Target, an archaeal helix-turn-helix type 11 domain-containing protein: MGFENLSKLERQLYEYIKRNDFVTTPWSTARAAQHLGVSREEVYKALAKLTKEIRDNIWIFYHDGALRVVAE

Starting binder, an antibody Fv: VH: QVQLVQSGAEVKKPGASVKVSCKASGYDFSHYPMHWVRQAPGQGLEWMGYIFPILGLRNYHQNFKDRVTMTRDTSISTAYMELSRLRSDDTAVYYCARVQSDDIIEKGLSPWGQGTTVTVSS VL: DIVMSQSPSSLSASVGDRVTITCKSSQSIYSSLYKKNLLAWYQQKPGKSPKLLIYWASNRASGVPDRFSGSGSGTDFTLTISSLQPEDFATYYCQQDYNGETFGQGTKLEIK

The predicted pose of the binder on its target:
Amino acid sequence: MGFENLSKLERQLYEYIKRNDFVTTPWSTARAAQHLGVSREEVYKALAKLTKEIRDNIWIFYHDGALRVVAE
Amino acid sequence: QVQLVQSGAEVKKPGASVKVSCKASGYDFSHYPMHWVRQAPGQGLEWMGYIFPILGLRNYHQNFKDRVTMTRDTSISTAYMELSRLRSDDTAVYYCARVQSDDIIEKGLSPWGQGTTVTVSS
Amino acid sequence: DIVMSQSPSSLSASVGDRVTITCKSSQSIYSSLYKKNLLAWYQQKPGKSPKLLIYWASNRASGVPDRFSGSGSGTDFTLTISSLQPEDFATYYCQQDYNGETFGQGTKLEIK
């Protein structure tokens, strides 16, 4: 429970989310996968891990027909 | 071919619970939200909520949030909807329906399961 | 909830007629971000599950005949069947997915 429990990929995903406005710009798992050089499945698993380990620092919700992702 | 197959009809007493299953095939189950919609006899469609399987993200309509639980088992590509404290007015056909999406934005609900009739009677 | 109101509640028409069903939302369902109206139309035949006809107000789903078309924006939407066929006997529902999901009450189409 915390940042120390994150893998390298999960930390890279967190920084990718933090550097971008994925409330205004729609989240795309495919674009994140391309950016990180991994599969869509790996991105989804990493995203799920972030919501468990750093819950106070990441928000994921479905709105306006699409997924929104915020990292603080 | 994308397909949703639901569990069979149920007859329940008031106060009981029912759990309906929806088995998906022909697509990557965990990557698409699954919606639940019910239809009382002679009535229209009533949205109950959805689950996004891989994230475990859930959103329930206010009318059901106290009594509904949506779950999934990704190892068998199956979504579940459980409704508790049943009343006679919960008698309906219950449908699962997959979000049609291009990774960014929803394109409606397709396909739909065949429906599961739940009858609640004294 | 965004309320979706359909009219008429039912209608009867002959094979070959042009049929129009309307759907009004209680607030705009236009997404300025995606430049799409987040409205879908479904067909449901007796004893069957709903079938998606139109998404994003005007886009026909795969396999849907081109006699079905959708139009409108903001709060006012229309489903049109340009030449009614016997197999079009059904109930039609509109649905928004802008904020949550809401269905219209349905329009029952009978063919005479």

Binder residues are marked heavy or light and numbered sequentially along each chain; unmarked residues belong to the target. Structures, and whether an edit strengthened, weakened or preserved binding, were computed rather than measured.

Heavy CDR-H2 covered a largely hydrophobic target patch formed by helix residue Tyr44 and strand residues Tyr62 and Leu67. CDR-H3 reached Ser28, Thr29, Ala30 and Arg40, while the light chain lay against the target loops carrying Pro26 and Asp64. Each mutant was built on and compared with the baseline, the best design so far.

## Heavy Asp103 to Asn, light Asp97 to Leu

Heavy Asp103 had a salt bridge to Arg40 and hydrogen bonds to Ser28 and the Thr29 and Ala30 backbone; light Asp97 only grazed Asp64 and Gly65. The mutant was predicted to bind far less tightly than the baseline. It had no reliable pose, though losing the charge facing Arg40 was a plausible cause.

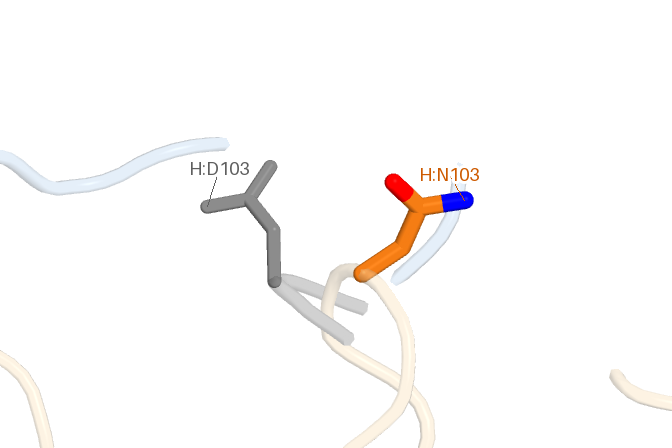
Heavy Asp103 to Asn, with the old side chain (gray) overlaid on the new (orange) and no target residue (blue elsewhere) near enough to draw. Here and below, any dashes link polar atoms that lie close in one sampled model; only those that persist from model to model count as bonds in the text.

## Heavy Ile104 to Asp, light Ser31 to Asp

Heavy Ile104 rested on Pro26, and light Ser31 hydrogen-bonded to Asp64. The modelled interaction lost strength, and its geometry was uncertain. A carboxylate beside Asp64 may have been repelled, but the two edits could not be separated.

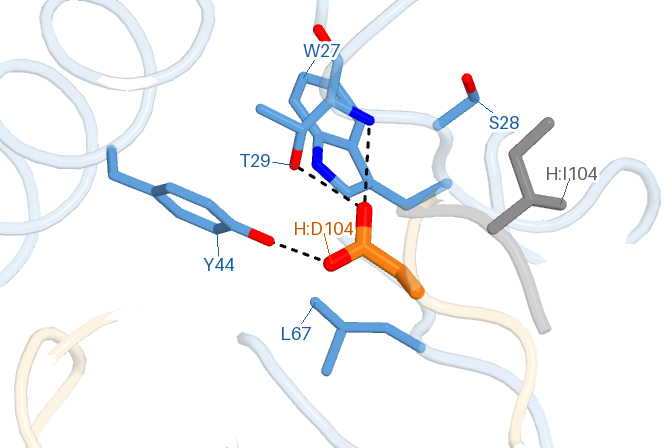
Heavy Ile104 to Asp, overlaid near target Trp27, Thr29, Tyr44 and Leu67.

## Light Tyr34 to Phe

Light Tyr34 lay against Pro26, Asp64, Ala66 and Arg68, hydrogen-bonding to the last. The predicted outcome was a loss of affinity. No dependable pose emerged, but Phe lacks only the hydroxyl, suggesting that this group suited its partly polar surroundings.

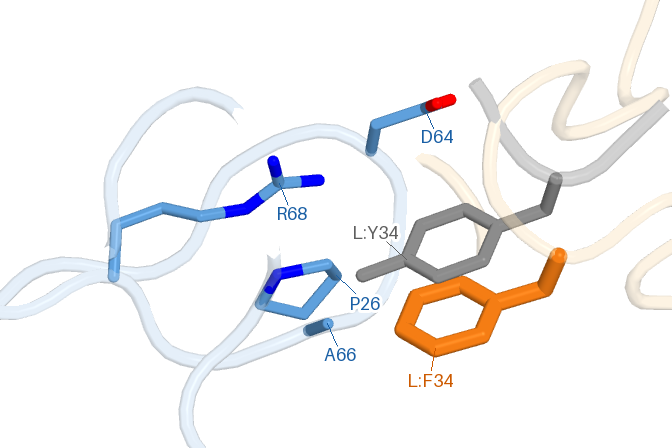
Light Tyr34 to Phe, with target Pro26, Asp64, Ala66 and Arg68.

## Heavy Ile54 to Leu

Heavy Ile54 packed against Tyr44. This mutant was expected to bind far less tightly, and could not be placed with confidence. Since Leu is similarly hydrophobic but branches farther from the backbone, shape probably mattered.

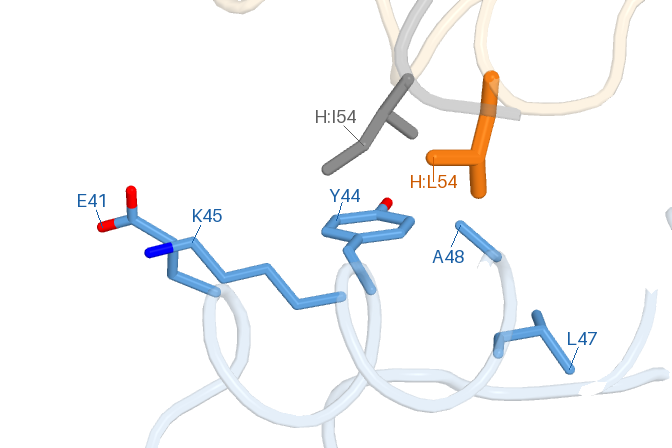
Heavy Ile54 to Leu, with target Glu41, Tyr44, Lys45 and Ala48.

## Heavy Ile105 to Glu, heavy Glu106 to Asp

Heavy Ile105 brushed Gly65, while heavy Glu106 touched Tyr62 and bonded backbone to backbone with Gly65. The computed interaction weakened, leaving no trustworthy pose. Extra negative charge near the Asp64 loop, or the shorter side chain at heavy 106, could have been responsible.

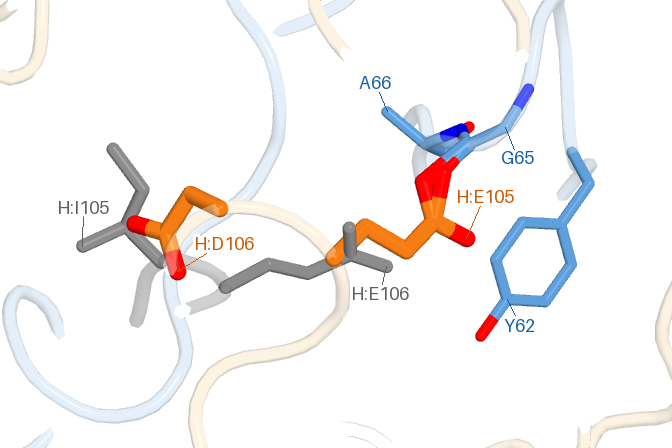
Heavy Ile105 to Glu and Glu106 to Asp, overlaid near target Tyr62, Gly65 and Ala66.

## Heavy Ile104 to Asp, light Asp97 to Tyr

Heavy Ile104 touched Pro26, and light Asp97 scarcely reached Asp64 and Gly65. The prediction was a gain of affinity, and both edits entered the baseline.

Heavy Asp104 now hydrogen-bonded to Thr29 and Tyr44, packed against Trp27 and paired backbones with Leu67. Light Tyr97 paired backbones with Gly65, although heavy His31 and heavy Asp103 gave up hydrogen bonding elsewhere. The same heavy edit had lost alongside light Asp31, so its partner apparently mattered: that pairing added an acid near Asp64, whereas this one removed an acid.

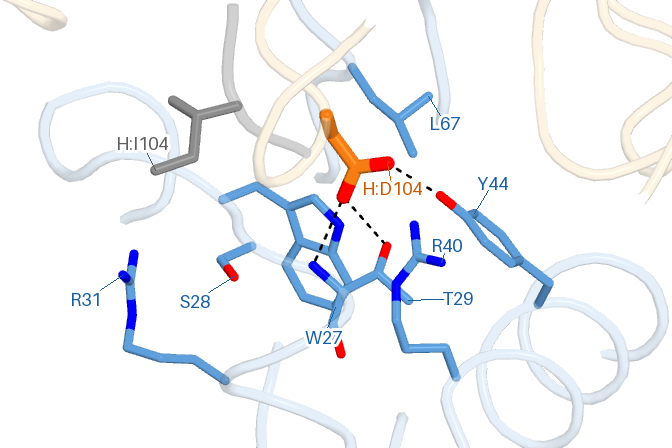
Heavy Ile104 to Asp, with target Trp27, Thr29, Arg40, Tyr44 and Leu67.

## Heavy Ile54 to Thr, heavy Asp104 to Leu

Heavy Ile54 lay on Tyr44 and Lys45, and heavy Asp104 bonded to Thr29, Tyr44 and Leu67. The mutant was predicted to bind much less tightly. Its pose was unresolved, but Leu cannot make side-chain hydrogen bonds and Thr offers less nonpolar surface, so either edit could have hurt.

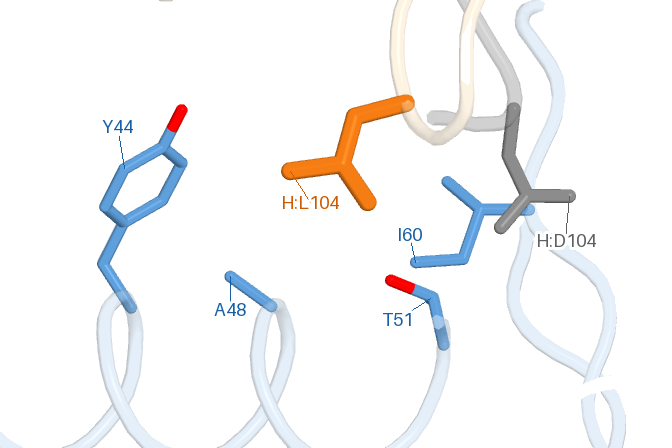
Heavy Asp104 to Leu, overlaid near target Tyr44, Ala48, Thr51 and Ile60.

## Heavy Ile54 to Glu, light Leu33 to Trp

Heavy Ile54 contacted Tyr44 and Lys45; light Leu33 sat along Thr24, Thr25 and Pro26. The modelled interaction lost a great deal of strength, with no reliable structure. Charge against Tyr44 and crowding by the bulky Trp were both possible reasons.

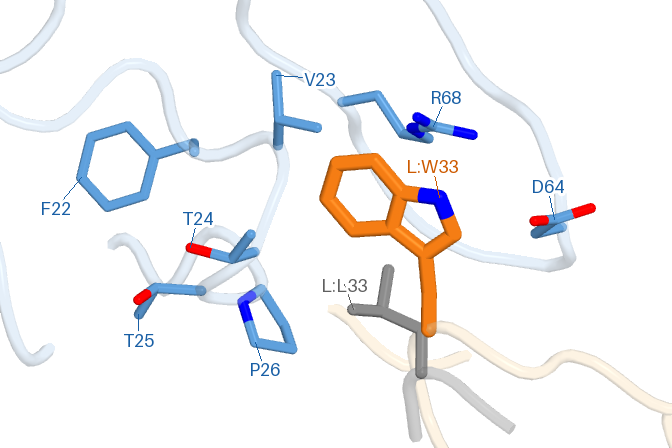
Light Leu33 to Trp, with target Thr24, Thr25, Pro26 and Arg68.

## Heavy Asp28 to Asn, heavy Gly56 to Glu

Neither original residue held a steady contact with the target. The predicted outcome was a large gain of affinity, and both edits were carried forward.

Heavy Asn28 only grazed Glu41, and heavy Glu56 only grazed Lys52, while heavy Asp103 gained hydrogen bonds to Ser28 and the Ala30 backbone. Such faint contacts at the edited positions hardly explained so large a change. Electrostatics may have, since one edit removed an acid near a target acid and the other placed an acid near a lysine.

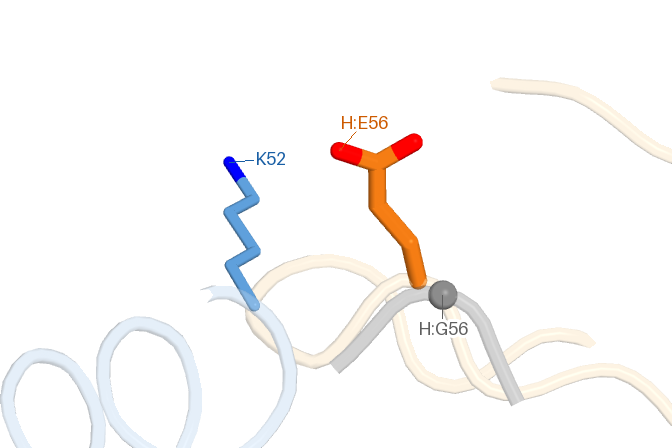
Heavy Gly56 to Glu, with target Lys52.

## Light Tyr34 to Asn

Light Tyr34 covered Pro26, Asp64, Ala66 and Arg68. The mutant was expected to bind less tightly than the new baseline. Light Asn34 barely reached the first three, and heavy Phe52 lost contact with Leu67. Taken with the Phe result, this suggested that the position needed both the ring and its polar tip.

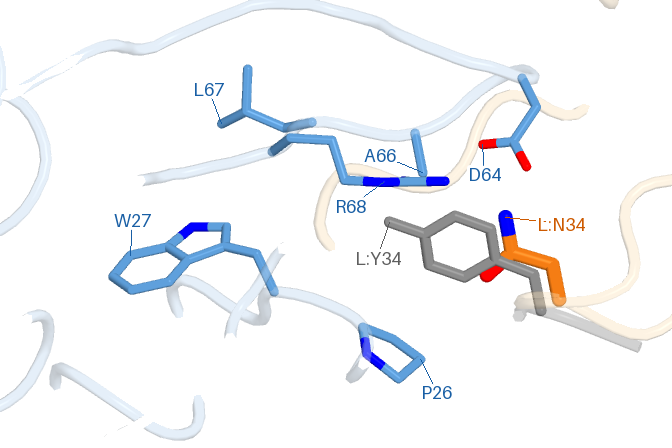
Light Tyr34 to Asn, with target Pro26, Asp64, Ala66 and Arg68.

## Light Tyr98 to Arg

Light Tyr98 held Asp64 through a hydrogen bond between backbones. The computed interaction gained strength, and this mutant became the baseline.

Light Arg98 kept that bond and added packing and a salt bridge with Asp64. Heavy Asp103 and heavy Asp104 gained packing on Ala30 and Tyr44 respectively, though the latter lost its bond to the Thr29 backbone. The gain belonged to this single edit, most likely because it gave the acidic loop a positive partner.

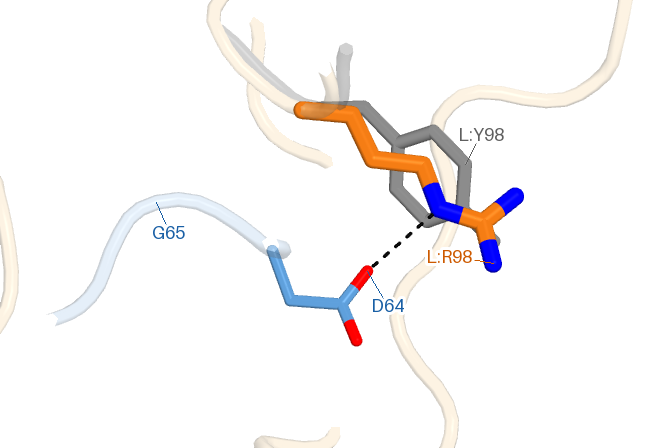
Light Tyr98 to Arg, with target Asp64 and Gly65.

## Heavy Glu106 to Gln, light Arg98 to Tyr

Heavy Glu106 paired backbones with Gly65, and light Arg98 formed the salt bridge to Asp64. The prediction was essentially no change in affinity, so the baseline stayed. Heavy Gln106 kept the backbone bond, while light Tyr98 touched His63 and hydrogen-bonded to Asp64. Those contacts, or the removal of an acid near this loop, may have offset the lost salt bridge.

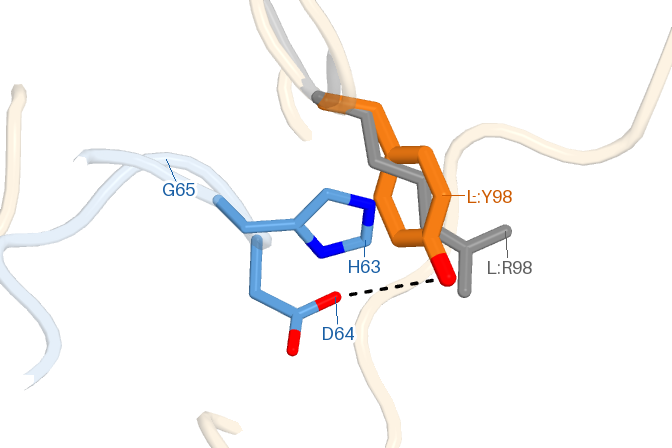
Light Arg98 to Tyr, with target His63, Asp64 and Gly65.

## Light Ser31 to Arg, light Tyr34 to Ile

Light Ser31 touched Asp64, and light Tyr34 spanned Pro26, Asp64, Ala66 and Arg68. The mutant was predicted to bind far less tightly. Light Arg31 met Asp64 without a salt bridge, light Ile34 retained only Pro26, and heavy Asp103 lost its bridge to Arg40. The added positive charge apparently could not make up for the missing ring.

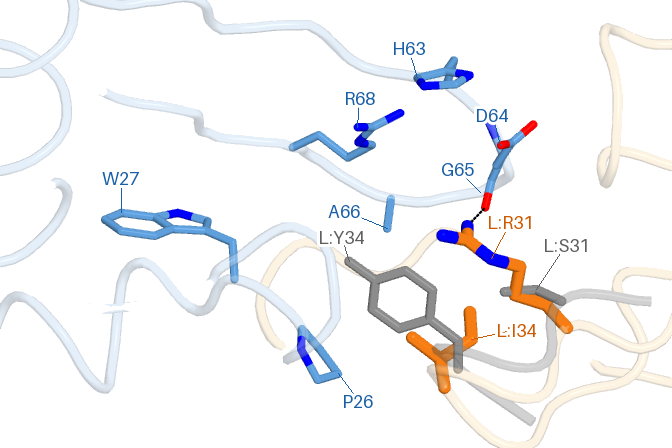
Light Ser31 to Arg and Tyr34 to Ile, with target Pro26, Asp64, Ala66 and Arg68.

## Heavy Asp103 to Gln, light Leu33 to Ser

Heavy Asp103 engaged Ser28 through Ala30 and Arg40; light Leu33 covered Thr24 through Pro26 and Arg68. The modelled interaction weakened sharply. Heavy Gln103 shifted toward Tyr44 and Tyr62, holding Arg40 only by a hydrogen bond, and light Ser33 bonded to Arg68 but left Thr24 and Thr25. Both the short acid and the nonpolar packing may have been missed.

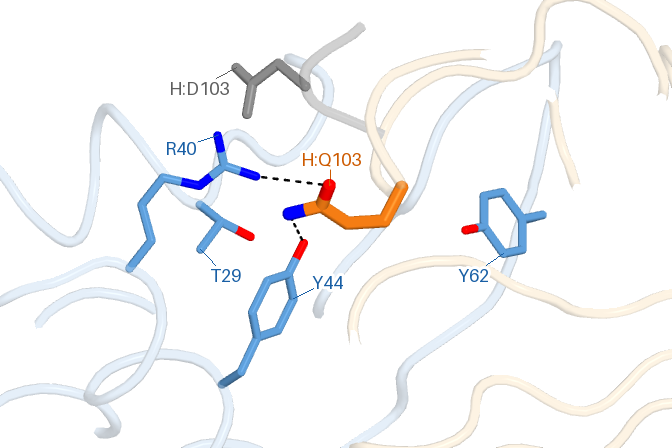
Heavy Asp103 to Gln, overlaid near target Thr29, Arg40, Tyr44 and Tyr62.

## Heavy Phe52 to Met

Heavy Phe52 sat among Tyr44, Tyr62 and Leu67. Predicted affinity was about unchanged, and the edit was not kept. Heavy Met52 still reached both tyrosines, though not Leu67, suggesting that a sizeable hydrophobic side chain could serve without being aromatic.

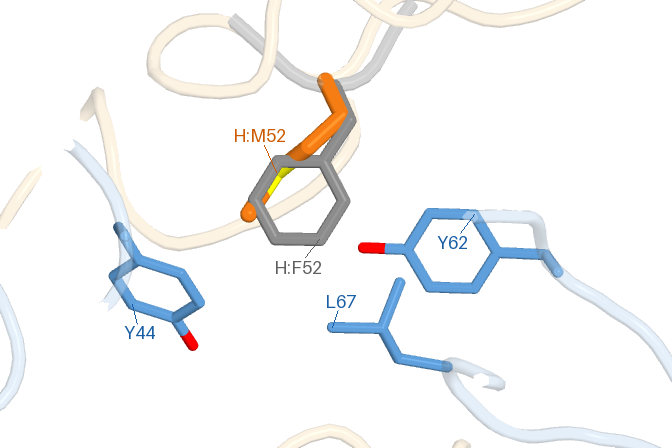
Heavy Phe52 to Met, with target Tyr44, Tyr62 and Leu67.

## Heavy Tyr50 to Leu, light Leu33 to Thr

Heavy Tyr50 leaned on Tyr62, and light Leu33 on Thr24 through Pro26 and Arg68. The mutant was expected to bind much less tightly. Heavy Leu50 made no stable contact, and heavy Pro33 and heavy Phe52 also left Tyr62. Light Thr33 traded some packing for hydrogen bonds to Asp64 and Arg68, which presumably could not compensate for uncovering Tyr62.

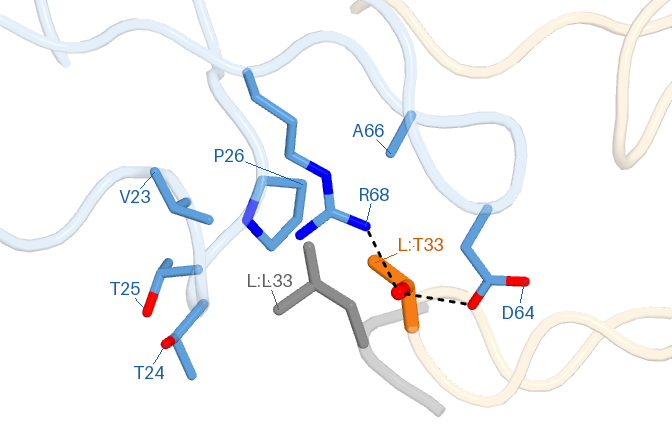
Light Leu33 to Thr, with target Thr24, Pro26, Asp64 and Arg68.

## Heavy Asp104 to Trp, light Tyr34 to Asn

Heavy Asp104 bonded to Thr29 and Tyr44 and by now formed a salt bridge with Arg40; light Tyr34 lay across Pro26, Asp64, Ala66 and Arg68. The computed interaction lost strength. Heavy Trp104 rested on Ser28 and Arg31 of the target instead, and light Asn34 hydrogen-bonded to Arg68 and the Asp64 backbone. Because the light edit had already lost alone, the cost of Trp was unclear.

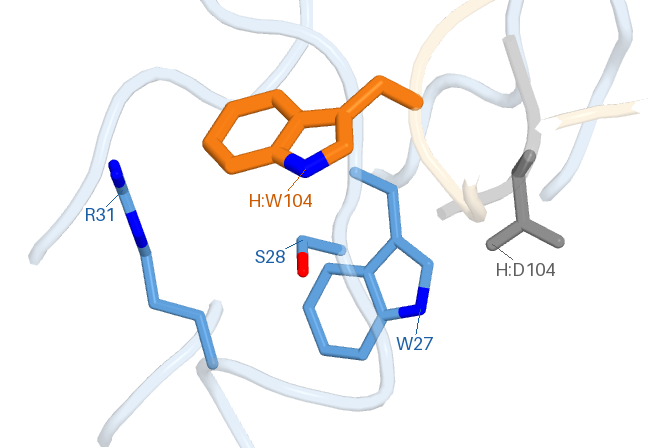
Heavy Asp104 to Trp, overlaid near target Trp27, Ser28 and Arg31.

## Heavy Pro33 to Val, heavy Leu55 to Val

Heavy Pro33 touched Tyr62, and heavy Leu55 nestled against Tyr44, Leu47 and Leu67. The predicted outcome was a large loss of affinity. Heavy Val33 only skimmed Tyr62, heavy Val55 moved to Thr51 and Ile60, and heavy Glu56 lost a salt bridge it had acquired with Lys52. Disturbed hydrophobic packing probably outweighed new bonds from heavy Asp102 to Arg40 and Tyr44.

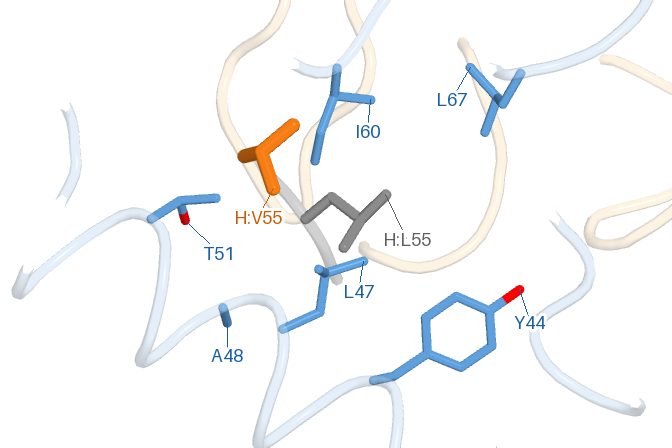
Heavy Leu55 to Val, with target Tyr44, Leu47, Thr51, Ile60 and Leu67.

## The best design and what the target favored

The best design was the light Tyr98 to Arg mutant, which also carried heavy Asp28 to Asn, heavy Gly56 to Glu, heavy Ile104 to Asp and light Asp97 to Tyr. It was predicted to bind far more tightly than the start.

Final sequence: VH: QVQLVQSGAEVKKPGASVKVSCKASGYNFSHYPMHWVRQAPGQGLEWMGYIFPILELRNYHQNFKDRVTMTRDTSISTAYMELSRLRSDDTAVYYCARVQSDDDIEKGLSPWGQGTTVTVSS VL: DIVMSQSPSSLSASVGDRVTITCKSSQSIYSSLYKKNLLAWYQQKPGKSPKLLIYWASNRASGVPDRFSGSGSGTDFTLTISSLQPEDFATYYCQQYRNGETFGQGTKLEIK

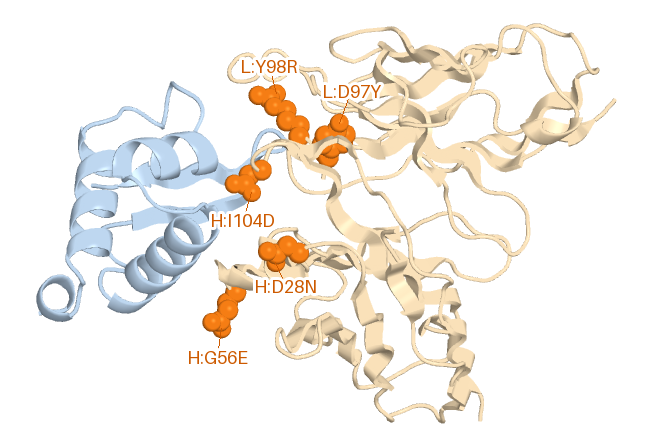
The final complex, with the target pale blue, the binder pale orange and side chains that differ from the start as orange spheres.

The predictions favored short acids at heavy 103 and 104, facing Thr29 and Arg40. Over Tyr44, Tyr62 and Leu67, they favored a close-fitting hydrophobic surface made of heavy-chain Pro33, Tyr50, Ile54 and Leu55, with Phe or Met at heavy 52. Around Pro26 they favored light Leu33 and light Tyr34.

Charge was best matched locally: neutral at heavy 28 near Glu41, acidic at heavy 56 near Lys52, and neutral light Tyr97 and basic light Arg98 at the Asp64 loop, although light Tyr98 with heavy Gln106 did about as well. Many of these preferences rested on paired edits. The clearest things to avoid were replacing heavy Ile54 or light Tyr34, where even conservative single edits lowered predicted affinity. More tentatively, the predictions argued against neutralizing heavy Asp103, trimming the packing around Tyr62, or adding acid beside Asp64.